The target is the delta subunit of formate dehydrogenase from Spongiibacteraceae, or possibly one domain of it: MSNAHSKSVHNLVRMINDISENLRHGASDDTIAAEKVANHINCFWPRMMKSEIKIHFNAGGYGLNSIARNAINIIRAMDK

The starting binder is an antibody Fv: VH: QVQLVQSGAEVKKPGESVKVSCKASGYTDTWALTHWVRQAPGQGLEWMGWIVAANDRTQYNEKFKGRVTITADKSTSTAYMELSSLRSEDTAVYYCARTNNRGAYWGQGTTVTVSS VL: DIQMTQSPSSLSASVGDRVTITCKASQNIGNALAWYQQKPGKAPKLLISSDNILQSGVPSRFSGSGSGTDFTLTISSLQPEDFATYFCQQSKNYRWTFGQGTKVEIK

In silico complex, binder last:
Amino acid sequence: MSNAHSKSVHNLVRMINDISENLRHGASDDTIAAEKVANHINCFWPRMMKSEIKIHFNAGGYGLNSIARNAINIIRAMDK
Amino acid sequence: QVQLVQSGAEVKKPGESVKVSCKASGYTDTWALTHWVRQAPGQGLEWMGWIVAANDRTQYNEKFKGRVTITADKSTSTAYMELSSLRSEDTAVYYCARTNNRGAYWGQGTTVTVSS
Amino acid sequence: DIQMTQSPSSLSASVGDRVTITCKASQNIGNALAWYQQKPGKAPKLLISSDNILQSGVPSRFSGSGSGTDFTLTISSLQPEDFATYFCQQSKNYRWTFGQGTKVEIK
């Protein structure tokens, strides 16, 4: 796997963690925050970015905060 | 609970190919990584590569690139590893393993014996 | 590829002993480190993921610690069923590299 791939995944992790922290402040609890994050990603992230974050999650999800992990799990349930 | 069941033992001659299957039962996520790992008798574990069934994305260990092909069939929840141009040092137990956020699940292993 | 150097390659211990096994990565892998137990004729069994997360059904006498390049598996009080070979495994960039293994034998 190239260095460009590694930097790209690292950026996606940073992005979803930042989104998670931002939406946490506007939510009544972490479950609601995770749902808002999932909706944001589903609506606004390109297919390629959504694919990559799902693969990363299933590879262990290293670096994802708890809200981000929950959000990706919600997105995976929606794919059914 | 995901369970991985592999195809049966194989005996091969040098120069032949082998194709090992790995069927997942239970809930399966097509975005999961299915890895292939082998273990020669009395030796450690050697990673061969992985596939994601959802988009057929693969990555290979360079040691095996050119001889190994990993594929998947989403409709049967089955991954395959094919190793070509077999040599005696390819004698090993071949495992599939699947990862998710919580951990890894391993198949029972498939013994491949390469002898002249 | 990231090399994983495991020590010792074998050790002898008695039931009740505290056992430590170390693993060193050739570069920083963060917490992308797992520990496996393997008994003869069986597939590897995941004990610990993400350096220190104990897997469901694994006894609490197993623990992992470390980060970056230096990692330790500890068995606080060795039991008869713990005589096995132990492997560390790194997963950075979705590529797997295993340590060569540590065989834990009865003294």

All structures and effects on binding described here are computed, and none comes from a laboratory measurement. Numbering is sequential along each chain. Binder residues are marked VH or VL, and unmarked residues belong to the target.

The site centers on the helix from Ser51 to Ala59 and the loop after it. VH Trp31 lies against Ser51, Lys54 and Ile55, with VH Leu33, VH Val52 and VL Tyr94 also meeting this helix. Asn58 forms hydrogen bonds with CDR-H1 and CDR-H3. Around this patch, VH Asp29 pairs with Arg76 and VH Arg57 with Glu52, while VL reaches Ser6 and Tyr62. Each mutant is built on and compared with the baseline, the best design so far, which is initially the starting Fv.

In silico, VH Leu33Asn/VL Ala32Asn should lower affinity sharply. VH Leu33 rests against Ile55, Asn58 and Ala59, and VL Ala32 against Tyr62, but the mutant cannot be placed on the target with confidence. Two nonpolar contacts receive amides, which are costly to bury without hydrogen-bond partners. Either could be responsible.

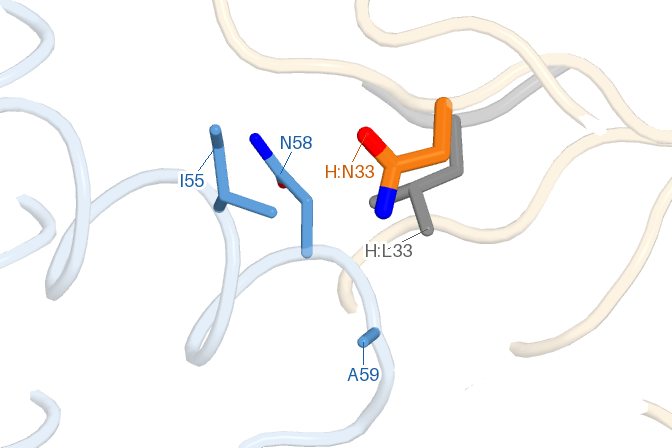
VH Leu33Asn is overlaid on the earlier pose near Ile55, Asn58 and Ala59, with the old side chain gray, the new one orange and target residues blue. The close-ups each come from a single predicted structure, whose polar contacts are dashed; the discussion ignores those that don't recur across predictions.

VH Asn100Trp/VL Arg95Glu, placed in the baseline, shifts predicted binding favorably. VH Asn100 has a backbone hydrogen bond to Asn58; in the mutant, VH Asn101 supplies one instead, and the new tryptophan lies against Arg76. VH Arg102 also meets Arg69 despite their like charges. VL Glu95 only grazes Met1, where the arginine had no steady contact. An indole is a good partner for an arginine side chain, although the two mutations cannot be credited separately. Both are carried forward into the new baseline.

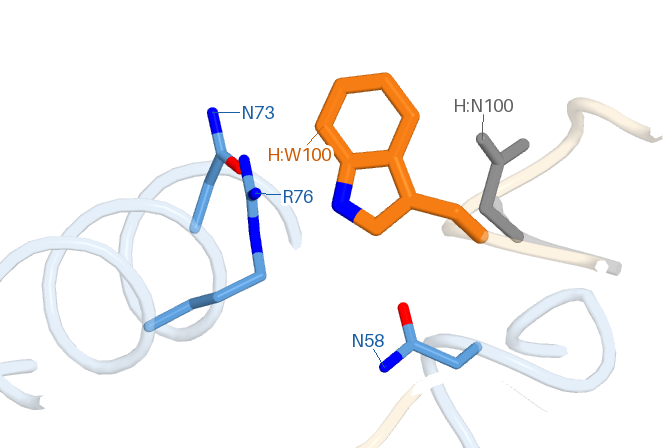
VH Asn100Trp is shown with Asn58, Asn73 and Arg76.

Against this baseline, VH Asp29Arg/Arg102Phe likely loses on predicted binding by a wide margin. VH Phe102 keeps the contact with Arg69 and removes a like-charge pairing. VH Arg29, however, gives up a hydrogen bond to Asn58 and a salt bridge to Arg76, putting a positive charge near that arginine. The charge reversal is the more plausible cause.

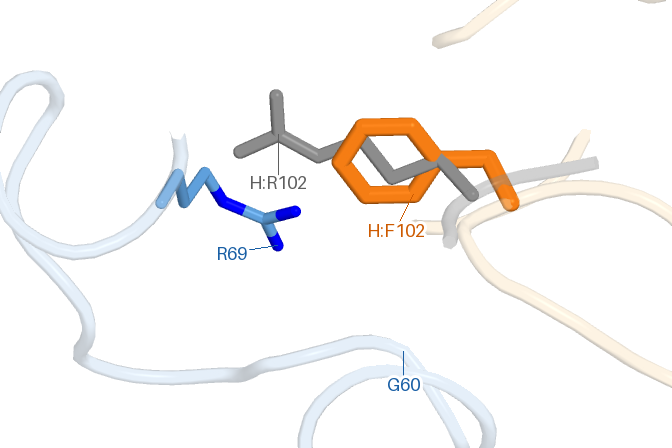
VH Arg102Phe is shown with Gly60 and Arg69.

In this binder, VH Gln59Met/VL Tyr94Phe is predicted to reduce binding greatly. Either residue at VH 59 merely brushes Met1. VL Phe94 stays against His56 and Ala59 but trades Ile55 for Val9, and without a hydroxyl it cannot hydrogen-bond to His56. That bond may matter considerably, since a new backbone bond from VH Asn101 to Gly60 does not compensate.

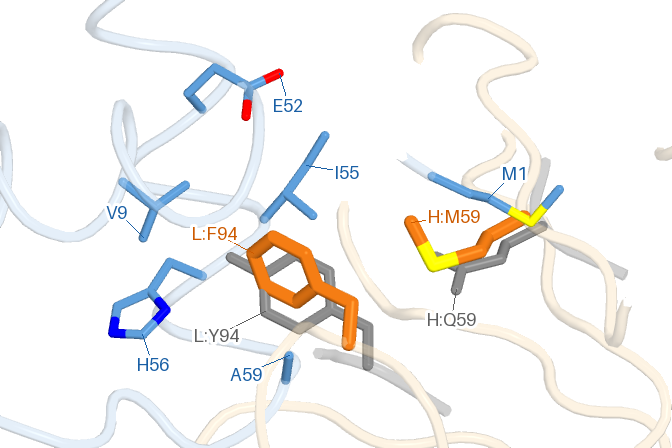
VL Tyr94Phe and VH Gln59Met are shown with Met1, Val9, Glu52, Ile55, His56 and Ala59.

Relative to the baseline, VH Tyr27Phe/VL Asn31Tyr is predicted to bind about the same. VH Tyr27, which bonds to Lys80 in the starting Fv, now only skims Arg76, and VL Asn31 lies against Tyr62. Neither replacement keeps a steady contact, suggesting that these peripheral interactions contribute little. The baseline is retained.

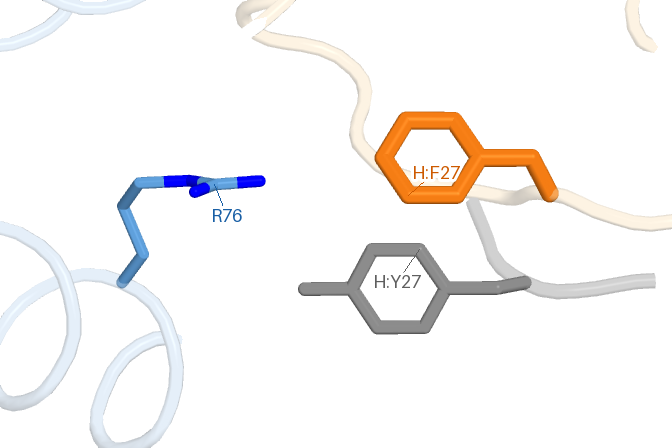
VH Tyr27Phe is shown with Arg76.

The VH Tyr27Arg/Leu33Gln/VL Asn31Gln mutant is expected to lose much of its affinity. VH Arg27 grazes Ala77 instead of Arg76, and VL Gln31 loosens the contact with Tyr62. More centrally, the snug fit of VH Leu33 against Asn58 and Ala59 gives way to glancing contacts with Ile55 and Ala59. As the outer positions have just tolerated change, the polar residue at VH 33 is the leading suspect.

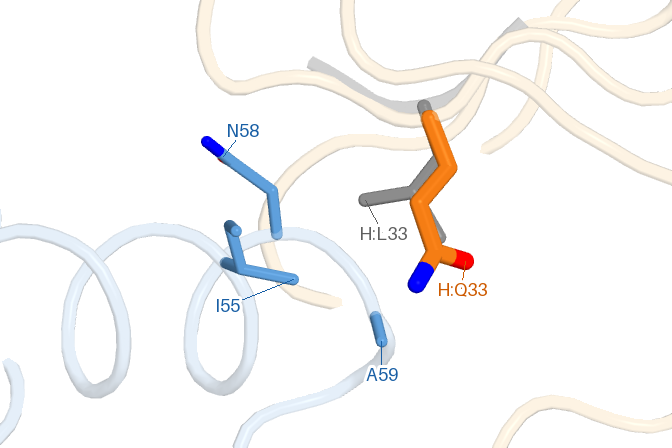
VH Leu33Gln is shown with Ile55, Asn58 and Ala59.

In silico, VH Arg57Ile/VL Asn31His should lower affinity. Isoleucine cannot replace the salt bridge from VH Arg57 to Glu52 and offers only a light touch on Ile55. VL His31 also makes less contact with Tyr62, but the missing charge pair seems the likelier explanation.

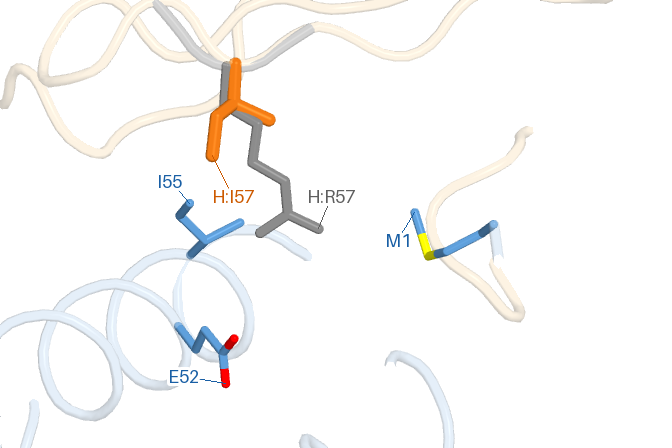
VH Arg57Ile is shown with Met1, Glu52 and Ile55.

Introducing VH Trp31Phe/Thr99Val shifts predicted binding unfavorably. Phenylalanine preserves the contacts with Ser51, Lys54 and Ile55 and the backbone bond to Asn58, albeit with a smaller ring. Valine resembles threonine in shape but lacks the hydroxyl that bonds to the backbone of Asn58. VH Asn101 also loses its bond to Arg69. The cost may lie in these polar losses, the smaller ring or both.

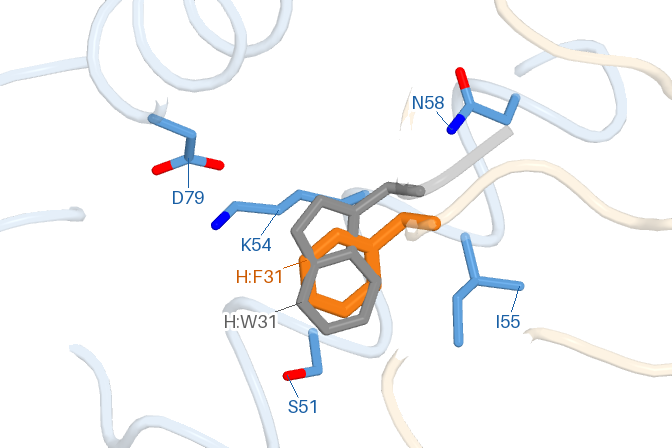
VH Trp31Phe is shown with Ser51, Lys54, Ile55, Asn58 and Asp79.

Against the baseline, VH Trp31Asp/Asn101Leu/VL Glu95Phe likely loses heavily on computed binding. VH Asp31 forms a salt bridge with Lys54 and still meets Ile55, but no longer covers Ser51. VH Leu101 remains against Phe57 while losing the hydrogen bonds to Asn58 and Arg69, and VL Phe95 drops the faint contact with Met1. An exposed salt bridge is apparently poor payment for a broad aromatic surface and two hydrogen bonds.

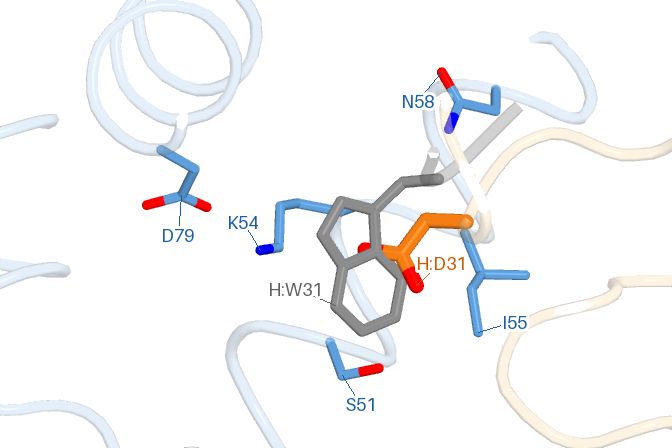
VH Trp31Asp is shown with Ser51, Lys54, Ile55, Asn58 and Asp79.

In this binder, VH Tyr27Pro/VL Asn31Gly does not appreciably alter predicted binding. The proline gives up the slight contact with Arg76, and the glycine hardly reaches Tyr62. That such different residues are tolerated strengthens the inference that neither original side chain is needed. The baseline stays unchanged.

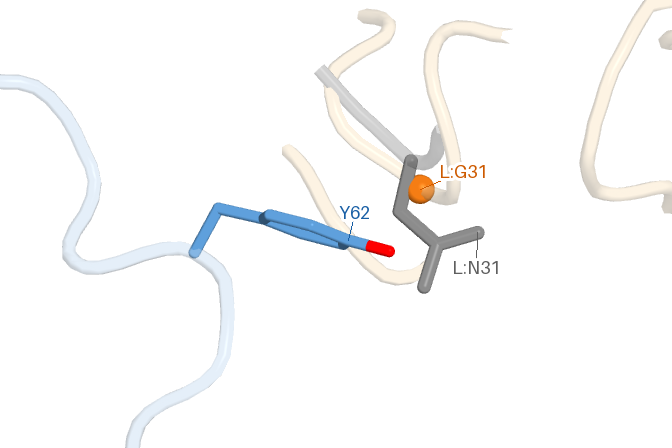
VL Asn31Gly is shown with Tyr62.

Relative to the baseline, VH Asn101Gln/VL Gly30Phe/Tyr94Phe is expected to bind far worse. No reliable complex emerges, so the new contacts are unknown. The mutations lengthen a residue fitted against Phe57, Asn58 and Arg69, add bulk near Tyr62, and again remove the hydroxyl that bonds to His56. Any of these could contribute.

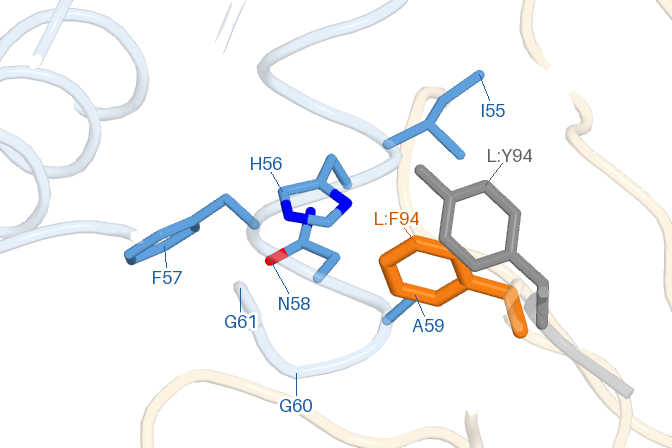
VL Tyr94Phe is overlaid on the earlier pose beside the stretch from Ile55 to Gly61.

The VH Ala32Val/Arg57His/VL Glu95Phe mutant is expected to suffer a large loss of affinity. VH 32 skims Asn58 as before, while VL Phe95 again leaves Met1. VH His57, shorter than arginine and mostly neutral, loses Glu52 and finds no other steady partner. The backbone bond to Asn58 also moves from VH Asn101 to VH Trp100. The lost salt bridge fits the isoleucine result, though the contacts do not explain why this drop is larger.

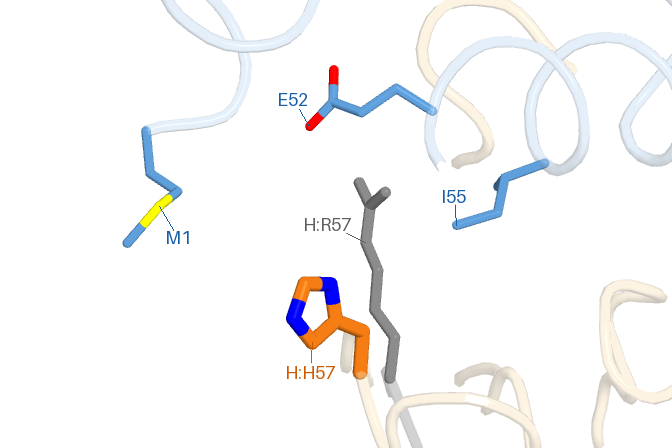
VH Arg57His is shown with Met1, Glu52 and Ile55.

In silico, VH Val52Ala/VL Ser91Asn should leave affinity roughly unchanged. Alanine still reaches Ile55, now joined by VH Trp50, and either residue at VL 91 just brushes Ala59. VH Asn101 gains backbone bonds to Phe57 and Gly60, while VH Asp29 loses its bond to Asn58. These adjustments may cancel out, and the mutations are not kept.

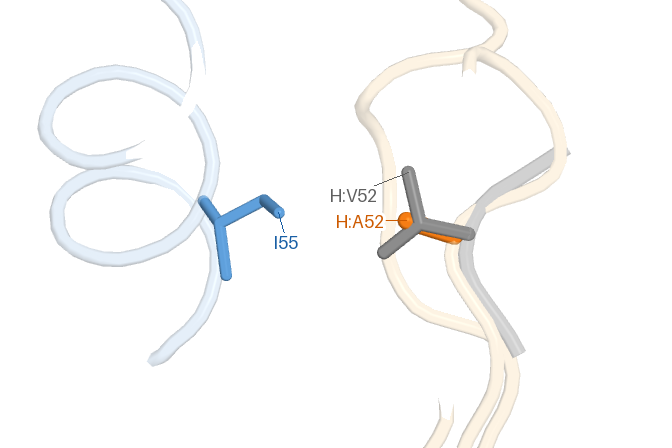
VH Val52Ala is shown with Ile55.

VH Val52Trp/Thr99Asn/VL Tyr94Ser, placed in the baseline, shifts predicted binding strongly for the worse. The Fv adopts a different pose, and all three positions leave their partners on the central helix. VH Trp52 meets Asn11, Leu12, Met48 and Met49, VH Asn99 meets Phe44, and VL Ser94 contacts Phe44 and Pro46. Crowding at Ile55, together with loss of the tyrosine ring and threonine hydroxyl, plausibly undoes the original fit.

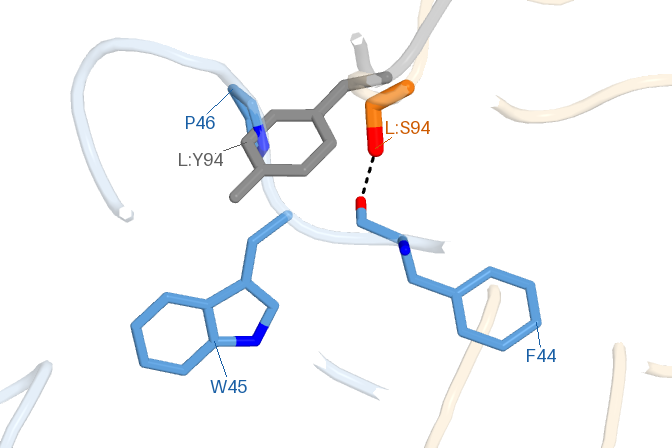
VL Tyr94Ser is shown with Phe44, Trp45 and Pro46, with the old binder overlaid on the new pose.

Against the baseline, VH Leu33Phe/VL Asn93His likely loses badly on modelled binding. Phenylalanine keeps Asn58 and Ala59 and adds Ile55, while either residue at VL 93 only grazes Ser6. The contacts do not account for the loss. One possibility is that VH 33 needs the shape of leucine as well as its nonpolar character.

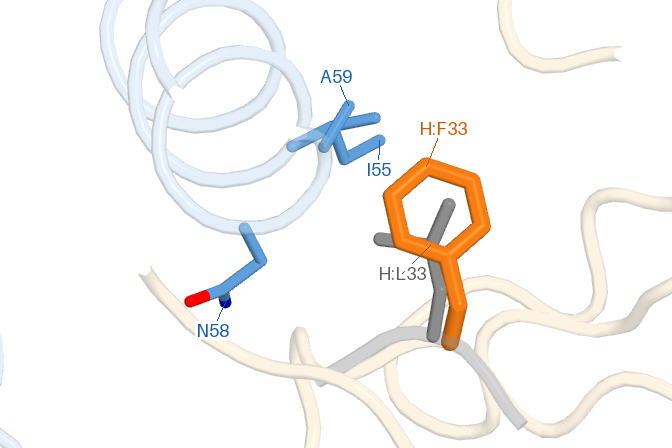
VH Leu33Phe is shown with Ile55, Asn58 and Ala59.

In this binder, VH Trp100Thr/Asn101Gly/Gly103Asp is predicted to boost binding. VH Thr100 sits against Asn58, whereas the tryptophan lay against Arg76. VH Gly101 gives up Phe57 and Arg69 but keeps the backbone bond to Asn58, and VH 103 has no steady contact before or after. Smaller residues may let CDR-H3 settle around Asn58, and the aspartate may offset nearby positive charge, but neither idea is tested alone. Evidently the indole and amide contacts are dispensable in this combination. All three mutations enter the baseline.

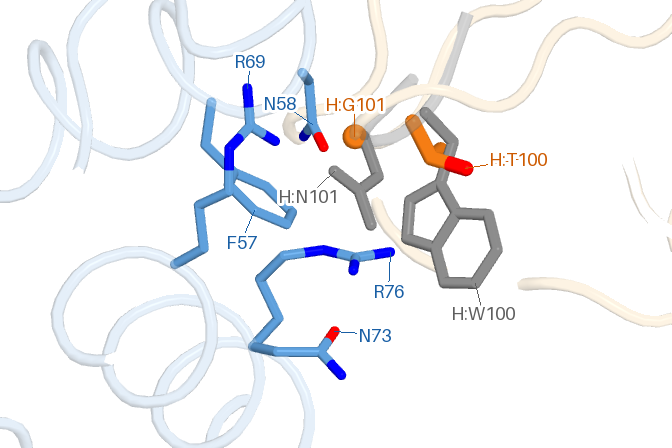
VH Asn101Gly and VH Trp100Thr are shown with Phe57, Asn58, Arg69, Asn73 and Arg76.

Relative to the new baseline, VH Tyr27Thr/Trp31Thr/VL Asn31Ser is predicted to bind worse. The two outer positions shed only faint contacts with Arg76 and Tyr62. VH Thr31 adds a hydrogen bond to Asn58 but loses Ser51, while VH Asp29 loses both its partners and VH Leu33 leaves Ile55. A new salt bridge from VL Asp51 to Arg69 does not make up for this. The tryptophan may help hold its CDR-H1 neighbors in place.

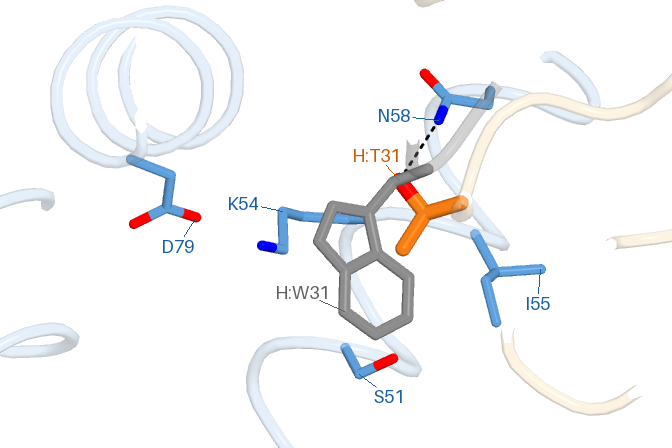
VH Trp31Thr is shown with Ser51, Lys54, Ile55, Asn58 and Asp79.

The VH Asp29Leu/Gly101Trp/VL Ser50Pro mutant is expected to lose a great deal of affinity. Its placement on the target is too uncertain to reveal contacts. Leucine cannot reproduce the bonds to Asn58 and Arg76, tryptophan may crowd the approach of VH 101 to Asn58, and proline may distort CDR-L2 near Gly60. Their shares cannot be separated.

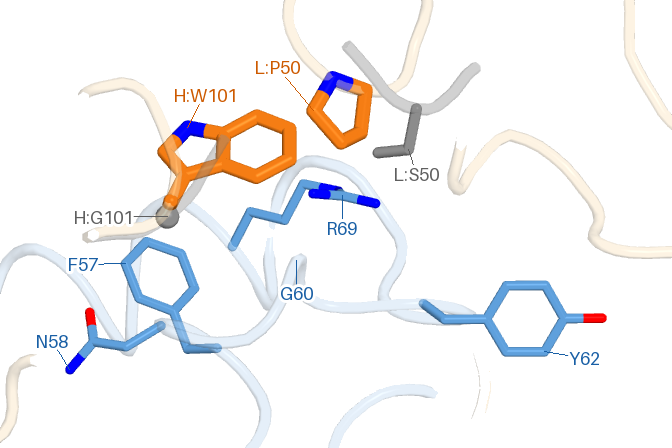
VH Gly101Trp and VL Ser50Pro are shown with Phe57, Asn58, Gly60, Tyr62 and Arg69.

The best design overall carries VH Asn100Thr/Asn101Gly/Gly103Asp and VL Arg95Glu. It has a confidently modelled interface and is predicted to bind far better than the starting Fv.

Its sequence is: VH: QVQLVQSGAEVKKPGESVKVSCKASGYTDTWALTHWVRQAPGQGLEWMGWIVAANDRTQYNEKFKGRVTITADKSTSTAYMELSSLRSEDTAVYYCARTTGRDAYWGQGTTVTVSS VL: DIQMTQSPSSLSASVGDRVTITCKASQNIGNALAWYQQKPGKAPKLLISSDNILQSGVPSRFSGSGSGTDFTLTISSLQPEDFATYFCQQSKNYEWTFGQGTKVEIK

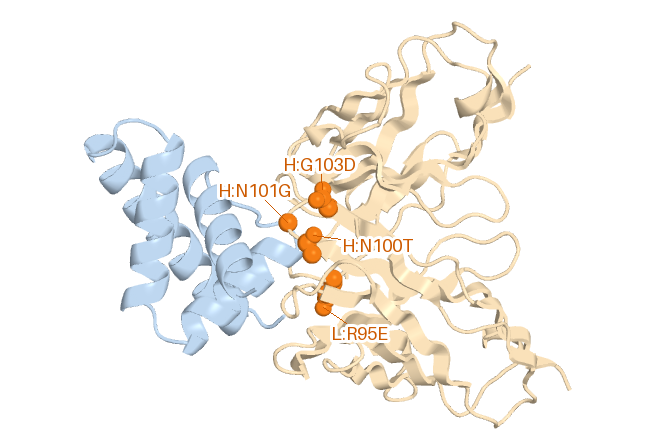
The final complex is shown with the target pale blue, the binder pale orange and the side chains that differ from the start as orange spheres.

For this target, the predictions favor a binder that covers Ile55 and Ala59 with well-fitted nonpolar side chains and surrounds Asn58 with hydrogen bonds. Because mutations always come in groups, the preference at each position remains an inference. The core calls for a broad tryptophan at VH 31, leucine at VH 33, a small nonpolar residue at VH 52, and tyrosine at VL 94, whose hydroxyl reaches His56. In CDR-H3, the favored arrangement is threonine at VH 99 and VH 100 and glycine at VH 101, all meeting Asn58. Two charge pairs flank the core, with an acid at VH 29 facing Arg76 and an arginine at VH 57 facing Glu52. The acids at VH 103 and VL 95 accompany predicted gains without a clear role in contact, while VH 27 and VL 31 accept varied residues.

The predictions argue against breaking either salt bridge, removing the hydroxyls at VH 99 or VL 94, shrinking VH 31, making VH 33 polar or aromatic, and adding bulk at VH 52 or VH 101. New contacts at the edge seem to count for less than a close fit around Ile55 and Asn58.